# A nanobody on the helices of an HTH domain-containing protein

The target is an HTH (helix-turn-helix) domain-containing protein from Bacillaceae, and the binder is a 118-residue nanobody. All structures and binding effects here are predictions, and none has been measured.

Target sequence: MKTLTERERSILFLLRRGKTYQTGKSIAILMGVSPRTIRNDVKALNRVLRNYGAEIVSKRGMGSLALH

Starting nanobody: QVQLQESGGGLVQAGGSLRLSCAASGTTFSIAIAGWYRQAPGKEREFVATIFANGFTRYADSVKGRFTISRDNAKNTVYLQMNSLKPEDTAVYYCAVLFFDPLGTPYWGQGTQVTVSS

The two are predicted to dock like this:
Amino acid sequence: MKTLTERERSILFLLRRGKTYQTGKSIAILMGVSPRTIRNDVKALNRVLRNYGAEIVSKRGMGSLALH
Amino acid sequence: QVQLQESGGGLVQAGGSLRLSCAASGTTFSIAIAGWYRQAPGKEREFVATIFANGFTRYADSVKGRFTISRDNAKNTVYLQMNSLKPEDTAVYYCAVLFFDPLGTPYWGQGTQVTVSS
């Protein structure tokens, strides 16, 4: 898919503005979706971000997400 | 430090309306995500609505078309407009907020009771 969903765009917007990790569990809870849904969104985002030399990384498997 | 104060709950007849407010204080950081959640007696807390700083909103199917989440950045406040209320909407409503702060932890309000009578 070459177009991001609204949820994926919102996650990217959040991570672009944050200077620290944001927890995937917190995002999932606040959005009313499962943590697996957020992990899948991150995977889809990373497929797109790779084309621009960027990626979303997680910290030590804790579900903390940051854009590099 | 950070405090969330819900208000606007109360008793209302079916078909009526209420507007909930969630005012954030004790921080200079902007709201990144805010949401409303509810818990009826004997039930698990359920998602109601969420709003992102970029304007994205999402609603539970049970409230679509009746509830509207919004925010006022000048007041650092999040709202839930509840129209066409049903007895099934009776619950304690909680707000939760994730700020753009370095800690990245969500904060929860203490809840406000909404009771819808037939």
């Amino acid at each position: 898919m070459k177009t991001l969903t609204e949820r994926e765009r919102s996650i990217l917007f959040l991570l672009r503005r944050g200077k620290t990790y944001q927890t995937g569990k917190s995002i999932a809870i606040l959005m009313g979706v499962s943590p697996r849904t957020i992990r899948n969104d991150v995977k889809a985002l990373n497929r797109v971000l790779r084309n621009y030399g960027a990626e979303i990384v997680s910290k030590r498997g804790m579900g903390s997400l940051a854009l590099h | 430090q950070v405090q969330l104060q819900e208000s606007g709950g109360g008793l209302v007849q079916a078909g009526g309306s209420l507007r909930l407010s969630c005012a954030a204080s004790g921080t200079t950081f902007s709201i990144a995500i805010a949401g409303w959640y509810r818990q009826a007696p004997g039930k698990e807390r359920e998602f109601v609505a969420t709003i992102f700083a970029n304007g994205f909103t999402r609603y539970a199917d049970s409230v679509k078309g009746r509830f509207t989440i919004s925010r006022d950045n000048a007041k650092n406040t999040v709202y839930l407009q509840m129209n066409s209320l049903k007895p099934e909407d009776t619950a304690v409503y909680y707000c939760a907020v994730l700020f753009f702060d370095p800690l990245g932890t969500p904060y929860w309000g203490q809840g406000t009771q909404v009771t819808v009578s037939s």

Numbering runs sequentially along each chain, without an antibody numbering scheme.

The starting design sits on a mostly helical surface, using all three CDR loops and part of its framework. In CDR1, I33 rests against target L14, I27 and L30. Framework residues Y37, F47 and W108 cover the target's stretch from I29 to G32, while binder Y37, T50 and R58 hydrogen-bond to the backbone there. CDR2 lays F52, A53, N54 and F56 along the target helix carrying E6, R7, S10 and F13. In CDR3, F100 meets target L14 and R17, and L98 and P106 reach target L30 and S26, respectively.

Each step mutates the incumbent, the best design so far, and is judged against it.

## The loops at the rim of the site

In step 1, the binder is altered by N to L at position 54, and its predicted grip on the target loosens. In CDR2, N54 hydrogen-bonds to target S10 and lies against F13. Leucine cannot form that bond, which may be the cost in this setting, but the variant has no reliable placement to inspect. The incumbent stays.

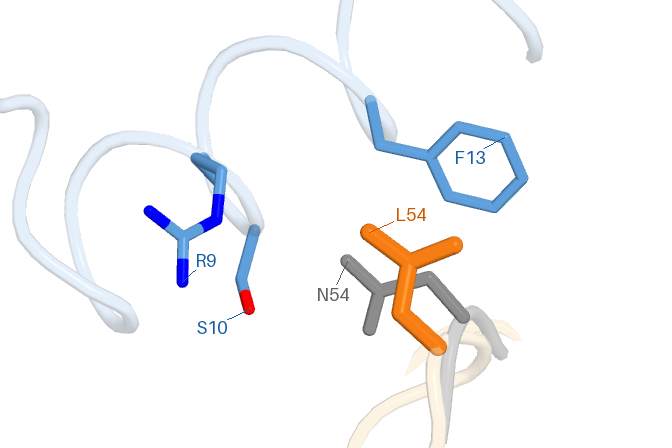
N to L at position 54 near target R9, S10 and F13, with the old side chain gray, the new one orange and target residues blue. Here and below, any dashes link polar atoms that lie close in one sampled model; the text counts only contacts that most of the models share.

Step 2 gives the binder A to R at position 32, F to P at 100 and P to R at 102, and it is predicted to bind worse. Binder A32 grazes target L14, F100 covers L14 and R17, and the backbone of binder P102 bonds to target T20. The variant's position is uncertain. Losing an aromatic ring and adding positive charge near target R17 are both plausible costs, and the set is dropped.

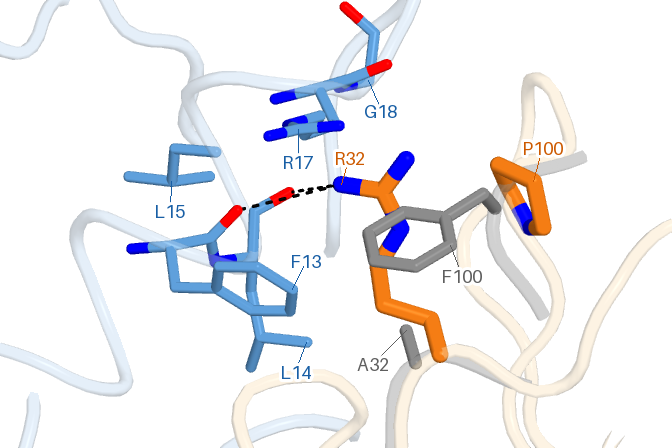
A to R at position 32 and F to P at 100, with target F13, L14 and R17.

With F to Y at position 99 in step 3, predicted binding comes out weaker than for the incumbent. This CDR3 residue only brushes target Q22, and the tyrosine variant cannot be placed with confidence. So marginal a contact does not explain the loss. Phenylalanine stays.

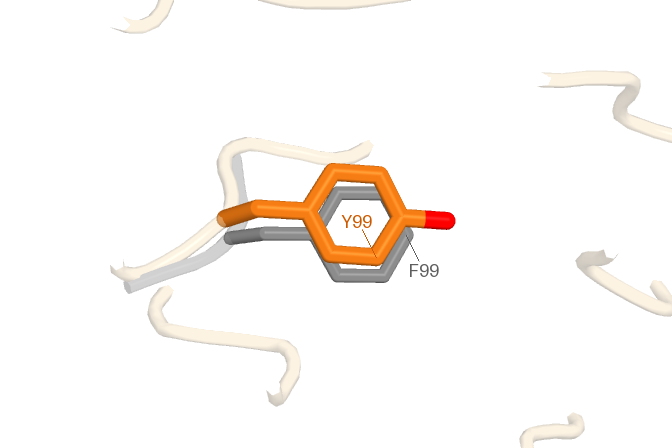
F to Y at position 99, with no target residue close enough to draw.

In step 4, the binder is changed by D to N at position 101, and what follows for predicted binding is enhancement. The backbone of D101 bonds to target T20, whereas N101 makes no lasting contact. Elsewhere in CDR3, P106 gains contact with target L30. Removing the charge may let the loop settle differently, which would make the benefit indirect. This variant becomes the incumbent.

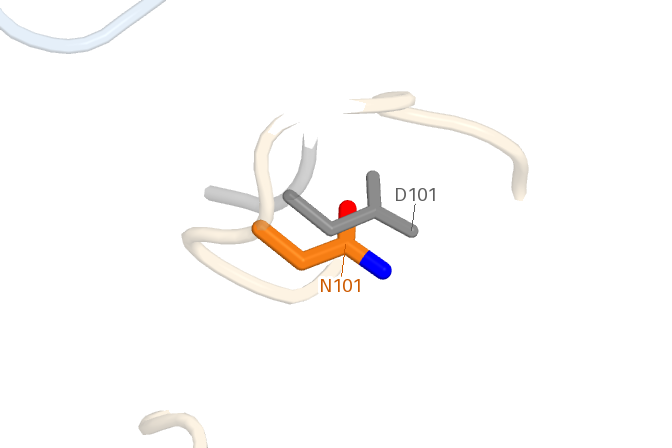
D to N at position 101, with no target residue near enough to show.

## Around target L14 and L30

In step 5, I to T at position 33 seems to diminish predicted affinity. Binder I33 spans the hydrophobic side chains of target L14, I27 and L30. Threonine is smaller and more polar, so it probably covers them less well, though its variant finds no dependable pose. The mutation is discarded.

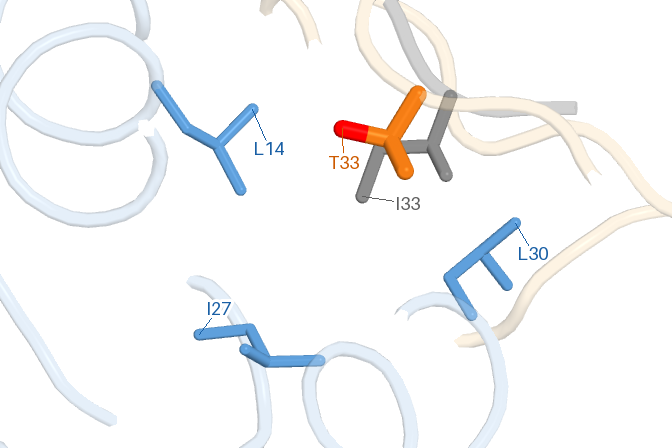
I to T at position 33, beside target L14, I27 and L30.

In step 6, A to N at position 34 sharply reduces predicted binding. This CDR1 alanine makes only glancing contact with target L30, and the variant has no clear docking position. A larger, polar side chain may fit poorly within the nanobody itself, since light contact with the target need not mean spare room. Alanine stays.

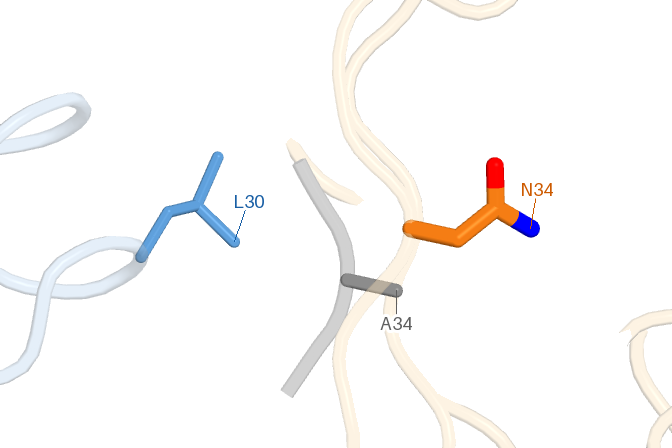
A to N at position 34, near target L30.

Step 7 alters the binder by G to K at position 35, F to Y at 52 and G to D at 104, and its modelled grip loosens greatly. Binder G35 just reaches target L30, F52 lies against S10 and M31, and the backbone of G104 bonds to S26. No trustworthy complex emerges. Charged side chains replacing glycines could crowd the interface, as could the added hydroxyl, but these effects cannot be separated. None is kept.

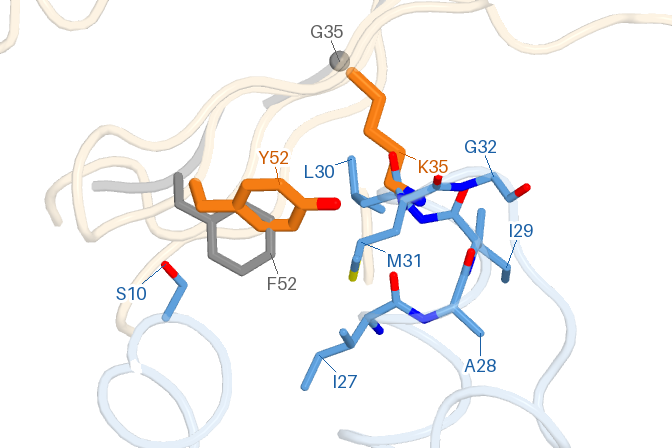
G to K at position 35 and F to Y at 52, with the variant laid onto the earlier design's pose near target S10, L30 and M31.

If the binder is given F to I at position 99, as in step 8, it is expected to bind worse. In the incumbent, F99 has no persistent target contact. Isoleucine brushes target Q22, but binder Y37 loses a hydrogen bond that it makes in the incumbent to the backbone of target I29. Since tyrosine also fares worse, phenylalanine may help shape CDR3, and it is retained.

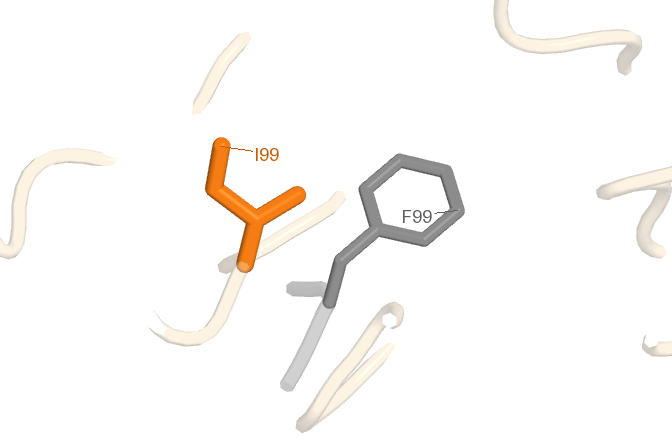
F to I at position 99, with no target residue within drawing range.

With A to E at position 53, V to I at 97 and L to R at 98 in step 9, predicted binding comes out far weaker than for the incumbent. Binder A53 touches target F13, V97 skims L30, and L98 now rests on S26. The variant's placement is unresolved. Putting charges where nonpolar side chains meet the target is a possible cause, although no mutation is isolated. The incumbent stands.

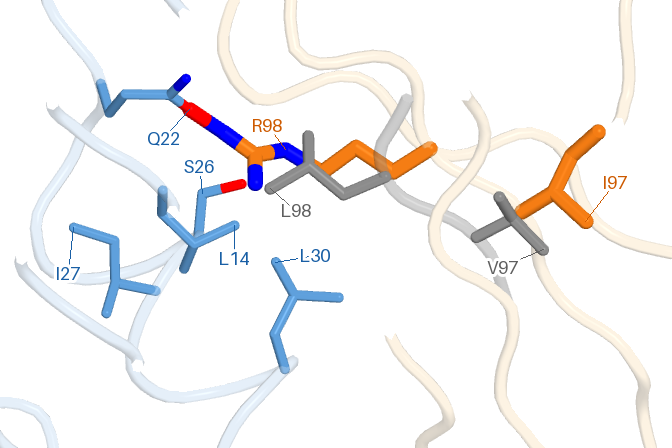
V to I at position 97 and L to R at 98, near target Q22, S26 and L30.

Step 10 changes the binder by A to W at position 32, T to V at 50 and R to Q at 58, and severe impairment of binding is predicted. Here binder A32 sits against target L14, while T50 and R58 bond to the backbone of target L30 and M31, respectively. The variant docks in no convincing way. Tryptophan may be too bulky, and valine lacks threonine's hydroxyl, but the blame cannot be assigned. All three are dropped.

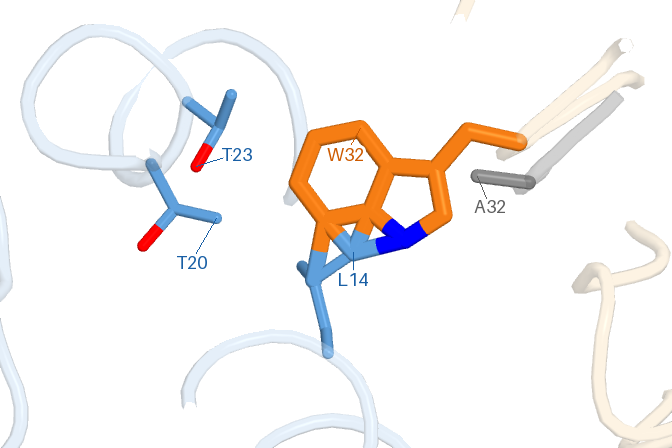
A to W at position 32, with target L14, T20 and T23.

## CDR2 and the neighbouring loops

In step 11, F to Y at position 56 seems to enhance predicted affinity. Either ring lies along target E6, R7 and S10. Tyrosine's hydroxyl may suit these polar surroundings, though no new hydrogen bond appears. The other difference is that binder R58 comes close to target R7, a pairing of like charges, so the contacts do not account for the gain. Y56 joins the incumbent.

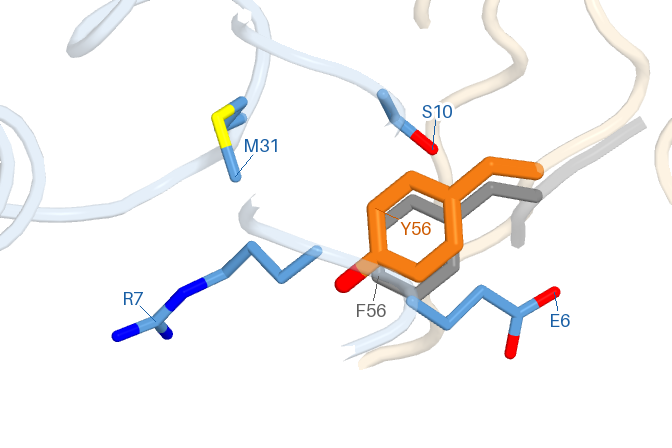
F to Y at position 56, beside target E6, R7 and S10.

In step 12, combining I to V at position 33, G to R at 35 and P to K at 106 greatly reduces predicted binding. All three original residues touch target L30, G35 only lightly. The variant cannot be reliably positioned. Shrinking one hydrophobic contact and bringing two positive charges toward a leucine plausibly spoils this patch, and the combination is set aside.

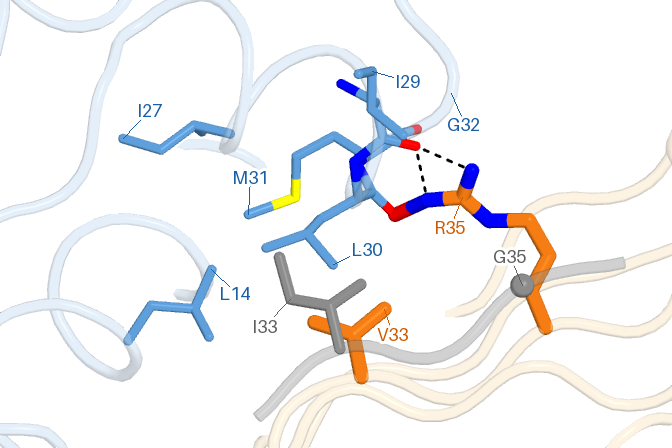
I to V at position 33 and G to R at 35, near target L14, I27 and L30.

Step 13 alters the binder by F to S at position 29, I to M at 33 and N to L at 54, and its predicted grip tightens. Neither residue at binder position 29 has a stable target contact. M33 keeps target L14, I27 and L30 and also reaches M31, as a longer, flexible side chain might. L54 keeps target F13 but gives up S10, including the hydrogen bond. Elsewhere, binder F52 gains target I27, F100 gains F13 and L103 gains R17, while Y56 loses S10 and W108 loses I29.

Broader hydrophobic contact is a reasonable explanation, but no single mutation can take the credit. L54 alone fares worse in step 1, so either its effect depends on the surrounding sequence or its companions outweigh it. All three enter the incumbent.

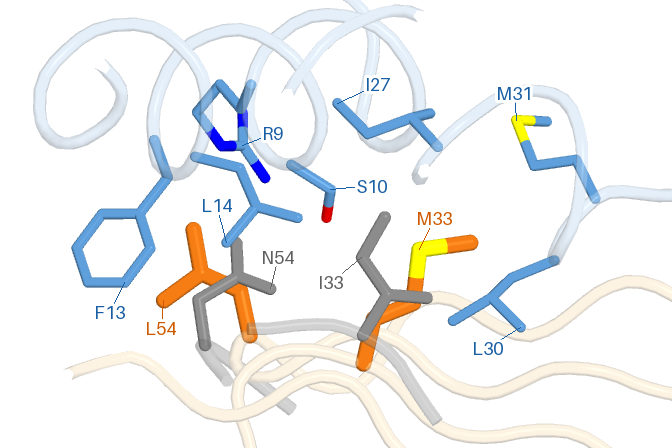
I to M at position 33 and N to L at 54, with target S10, F13, L14, I27, L30 and M31.

Given P to N at position 102 in step 14, the binder is predicted to bind no differently. Neither residue holds a contact with the target, which may explain the tolerance. Binder Y37 gains a bond to the backbone of target G32, and binder A96 and L98 gain contact with L30, without a clear net benefit. Proline stays.

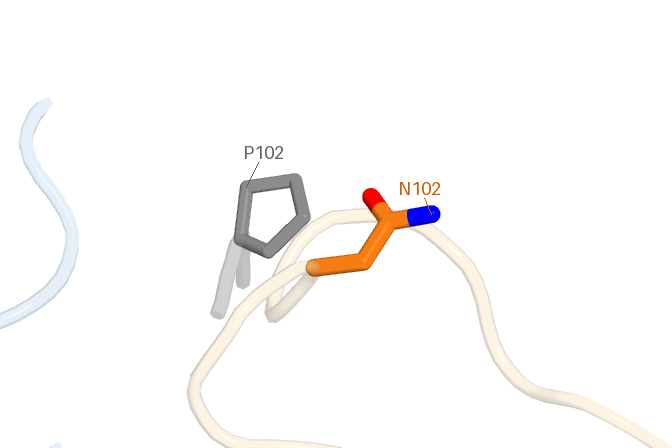
P to N at position 102, with no target residue close enough to appear.

With R to A at position 58 in step 15, predicted binding comes out about equal to the incumbent's. Binder R58 bonds to the backbone of target M31 but sits near the positive R7, whereas alanine merely grazes M31. Losing the bond and relieving the repulsion may roughly cancel. The incumbent keeps arginine.

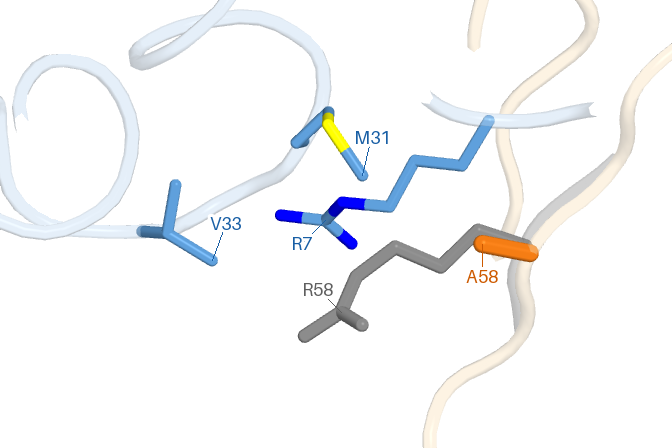
R to A at position 58, near target R7, M31 and V33.

## Facing target F13 and L14

In step 16, the binder is changed by A to V at position 32, and a large impairment of binding is predicted. Binder A32 lightly touches target L14, and the valine variant has no secure pose. Even modest branching may crowd this spot or distort CDR1. That fits the earlier losses with arginine and tryptophan, though those come with other mutations. Alanine is retained.

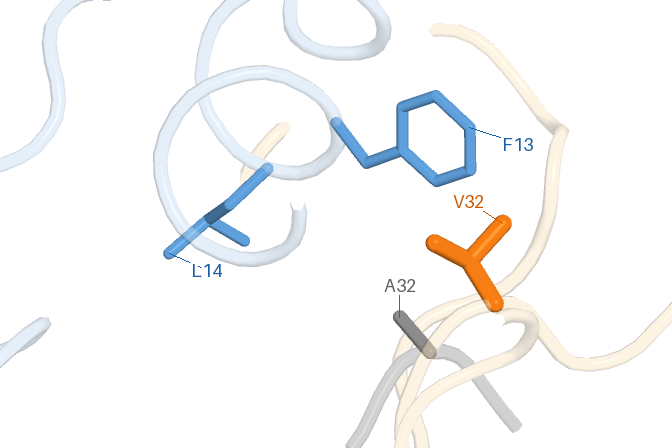
A to V at position 32, beside target F13 and L14.

In step 17, T to Y at position 50, G to R at 55 and F to Y at 100 together seem to diminish predicted affinity markedly. Binder T50 bonds to the backbone of target L30 and touches M31, G55 skims E6, and F100 covers F13, L14 and R17. The variant's orientation is uncertain. A large ring may not fit in threonine's place, but either of the other mutations could contribute. The incumbent is unchanged.

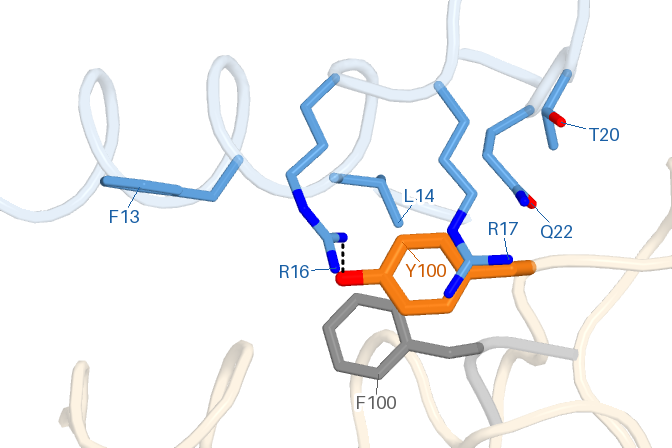
F to Y at position 100, among target F13, L14 and R17.

In step 18, the combination of M to Q at position 33, A to M at 34 and F to Y at 100 strongly reduces predicted binding. Binder M33 and F100 both contact target L14, and A34 borders L30. No credible pose results. Glutamine puts a polar amide against hydrophobic residues, methionine may overfill position 34, and tyrosine adds a hydroxyl near target F13. Their separate effects are unknown, and none is carried forward.

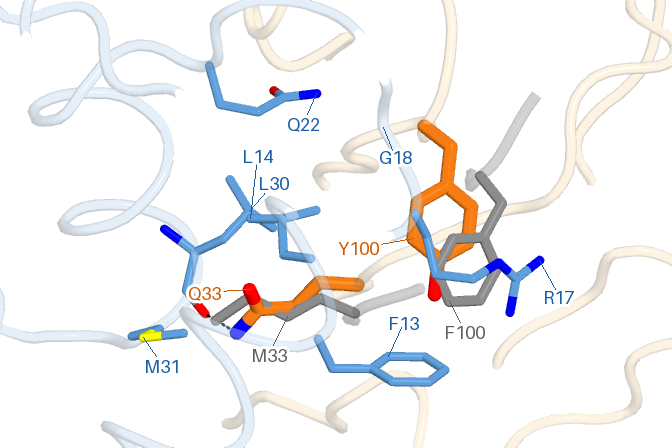
M to Q at position 33 and F to Y at 100, with target F13, L14, R17, L30 and M31.

Step 19 alters the binder by F to Y at position 52, L to I at 54 and L to I at 103, and its computed grip loosens greatly. Binder F52 now nestles among target S10, I11, L14, I27 and M31, while L54 meets F13 and L103 meets R17. The variant is not placed reliably. The mostly nonpolar site around F52 may disfavor a hydroxyl, consistent with step 7, but the isoleucines also change shape at the interface. The incumbent stays.

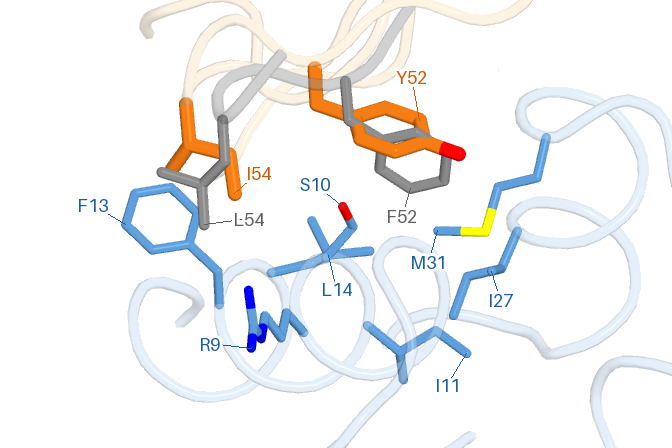
F to Y at position 52 and L to I at 54, near target S10, I11, F13, L14, I27 and M31.

## The whole interface

The best design is the one from step 13, which differs from the start by S29, M33, L54, Y56 and N101. It is predicted to bind far better than the starting nanobody, with moderate confidence in its modelled interface.

Final nanobody: QVQLQESGGGLVQAGGSLRLSCAASGTTSSIAMAGWYRQAPGKEREFVATIFALGYTRYADSVKGRFTISRDNAKNTVYLQMNSLKPEDTAVYYCAVLFFNPLGTPYWGQGTQVTVSS

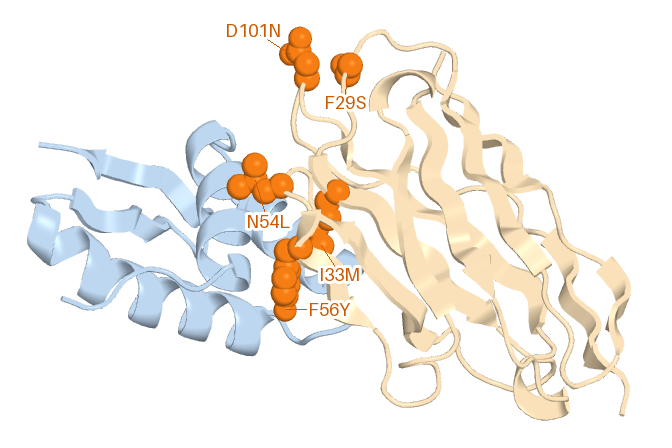
The whole final complex, with the target pale blue, the binder pale orange and side chains that differ from the start as orange spheres.

The predictions favor hydrophobic coverage of target F13, L14, I27, L30 and M31. Binder M33, F52 and F100 supply much of it, supported by F47, A53, L54 and P106. Around this core, binder Y37 and T50 bond to the backbone of target L30, and the backbone of binder G104 bonds to target S26. Tyrosine is preferred to phenylalanine at binder position 56, beside target E6 and R7. Away from direct contact, the predictions favor asparagine over aspartate at binder position 101 and phenylalanine at 99, while 58 tolerates alanine and 102 tolerates asparagine.

The clearest things to avoid in the binder, each predicted to hurt on its own, are valine at 32, threonine at 33 and asparagine at 34. These suggest keeping 32 and 34 small and 33 substantial and nonpolar. Charges near target L30, replacements for binder G35 or T50, and tyrosine at 52 or 100 also look unfavorable, though that evidence comes only from combined mutations.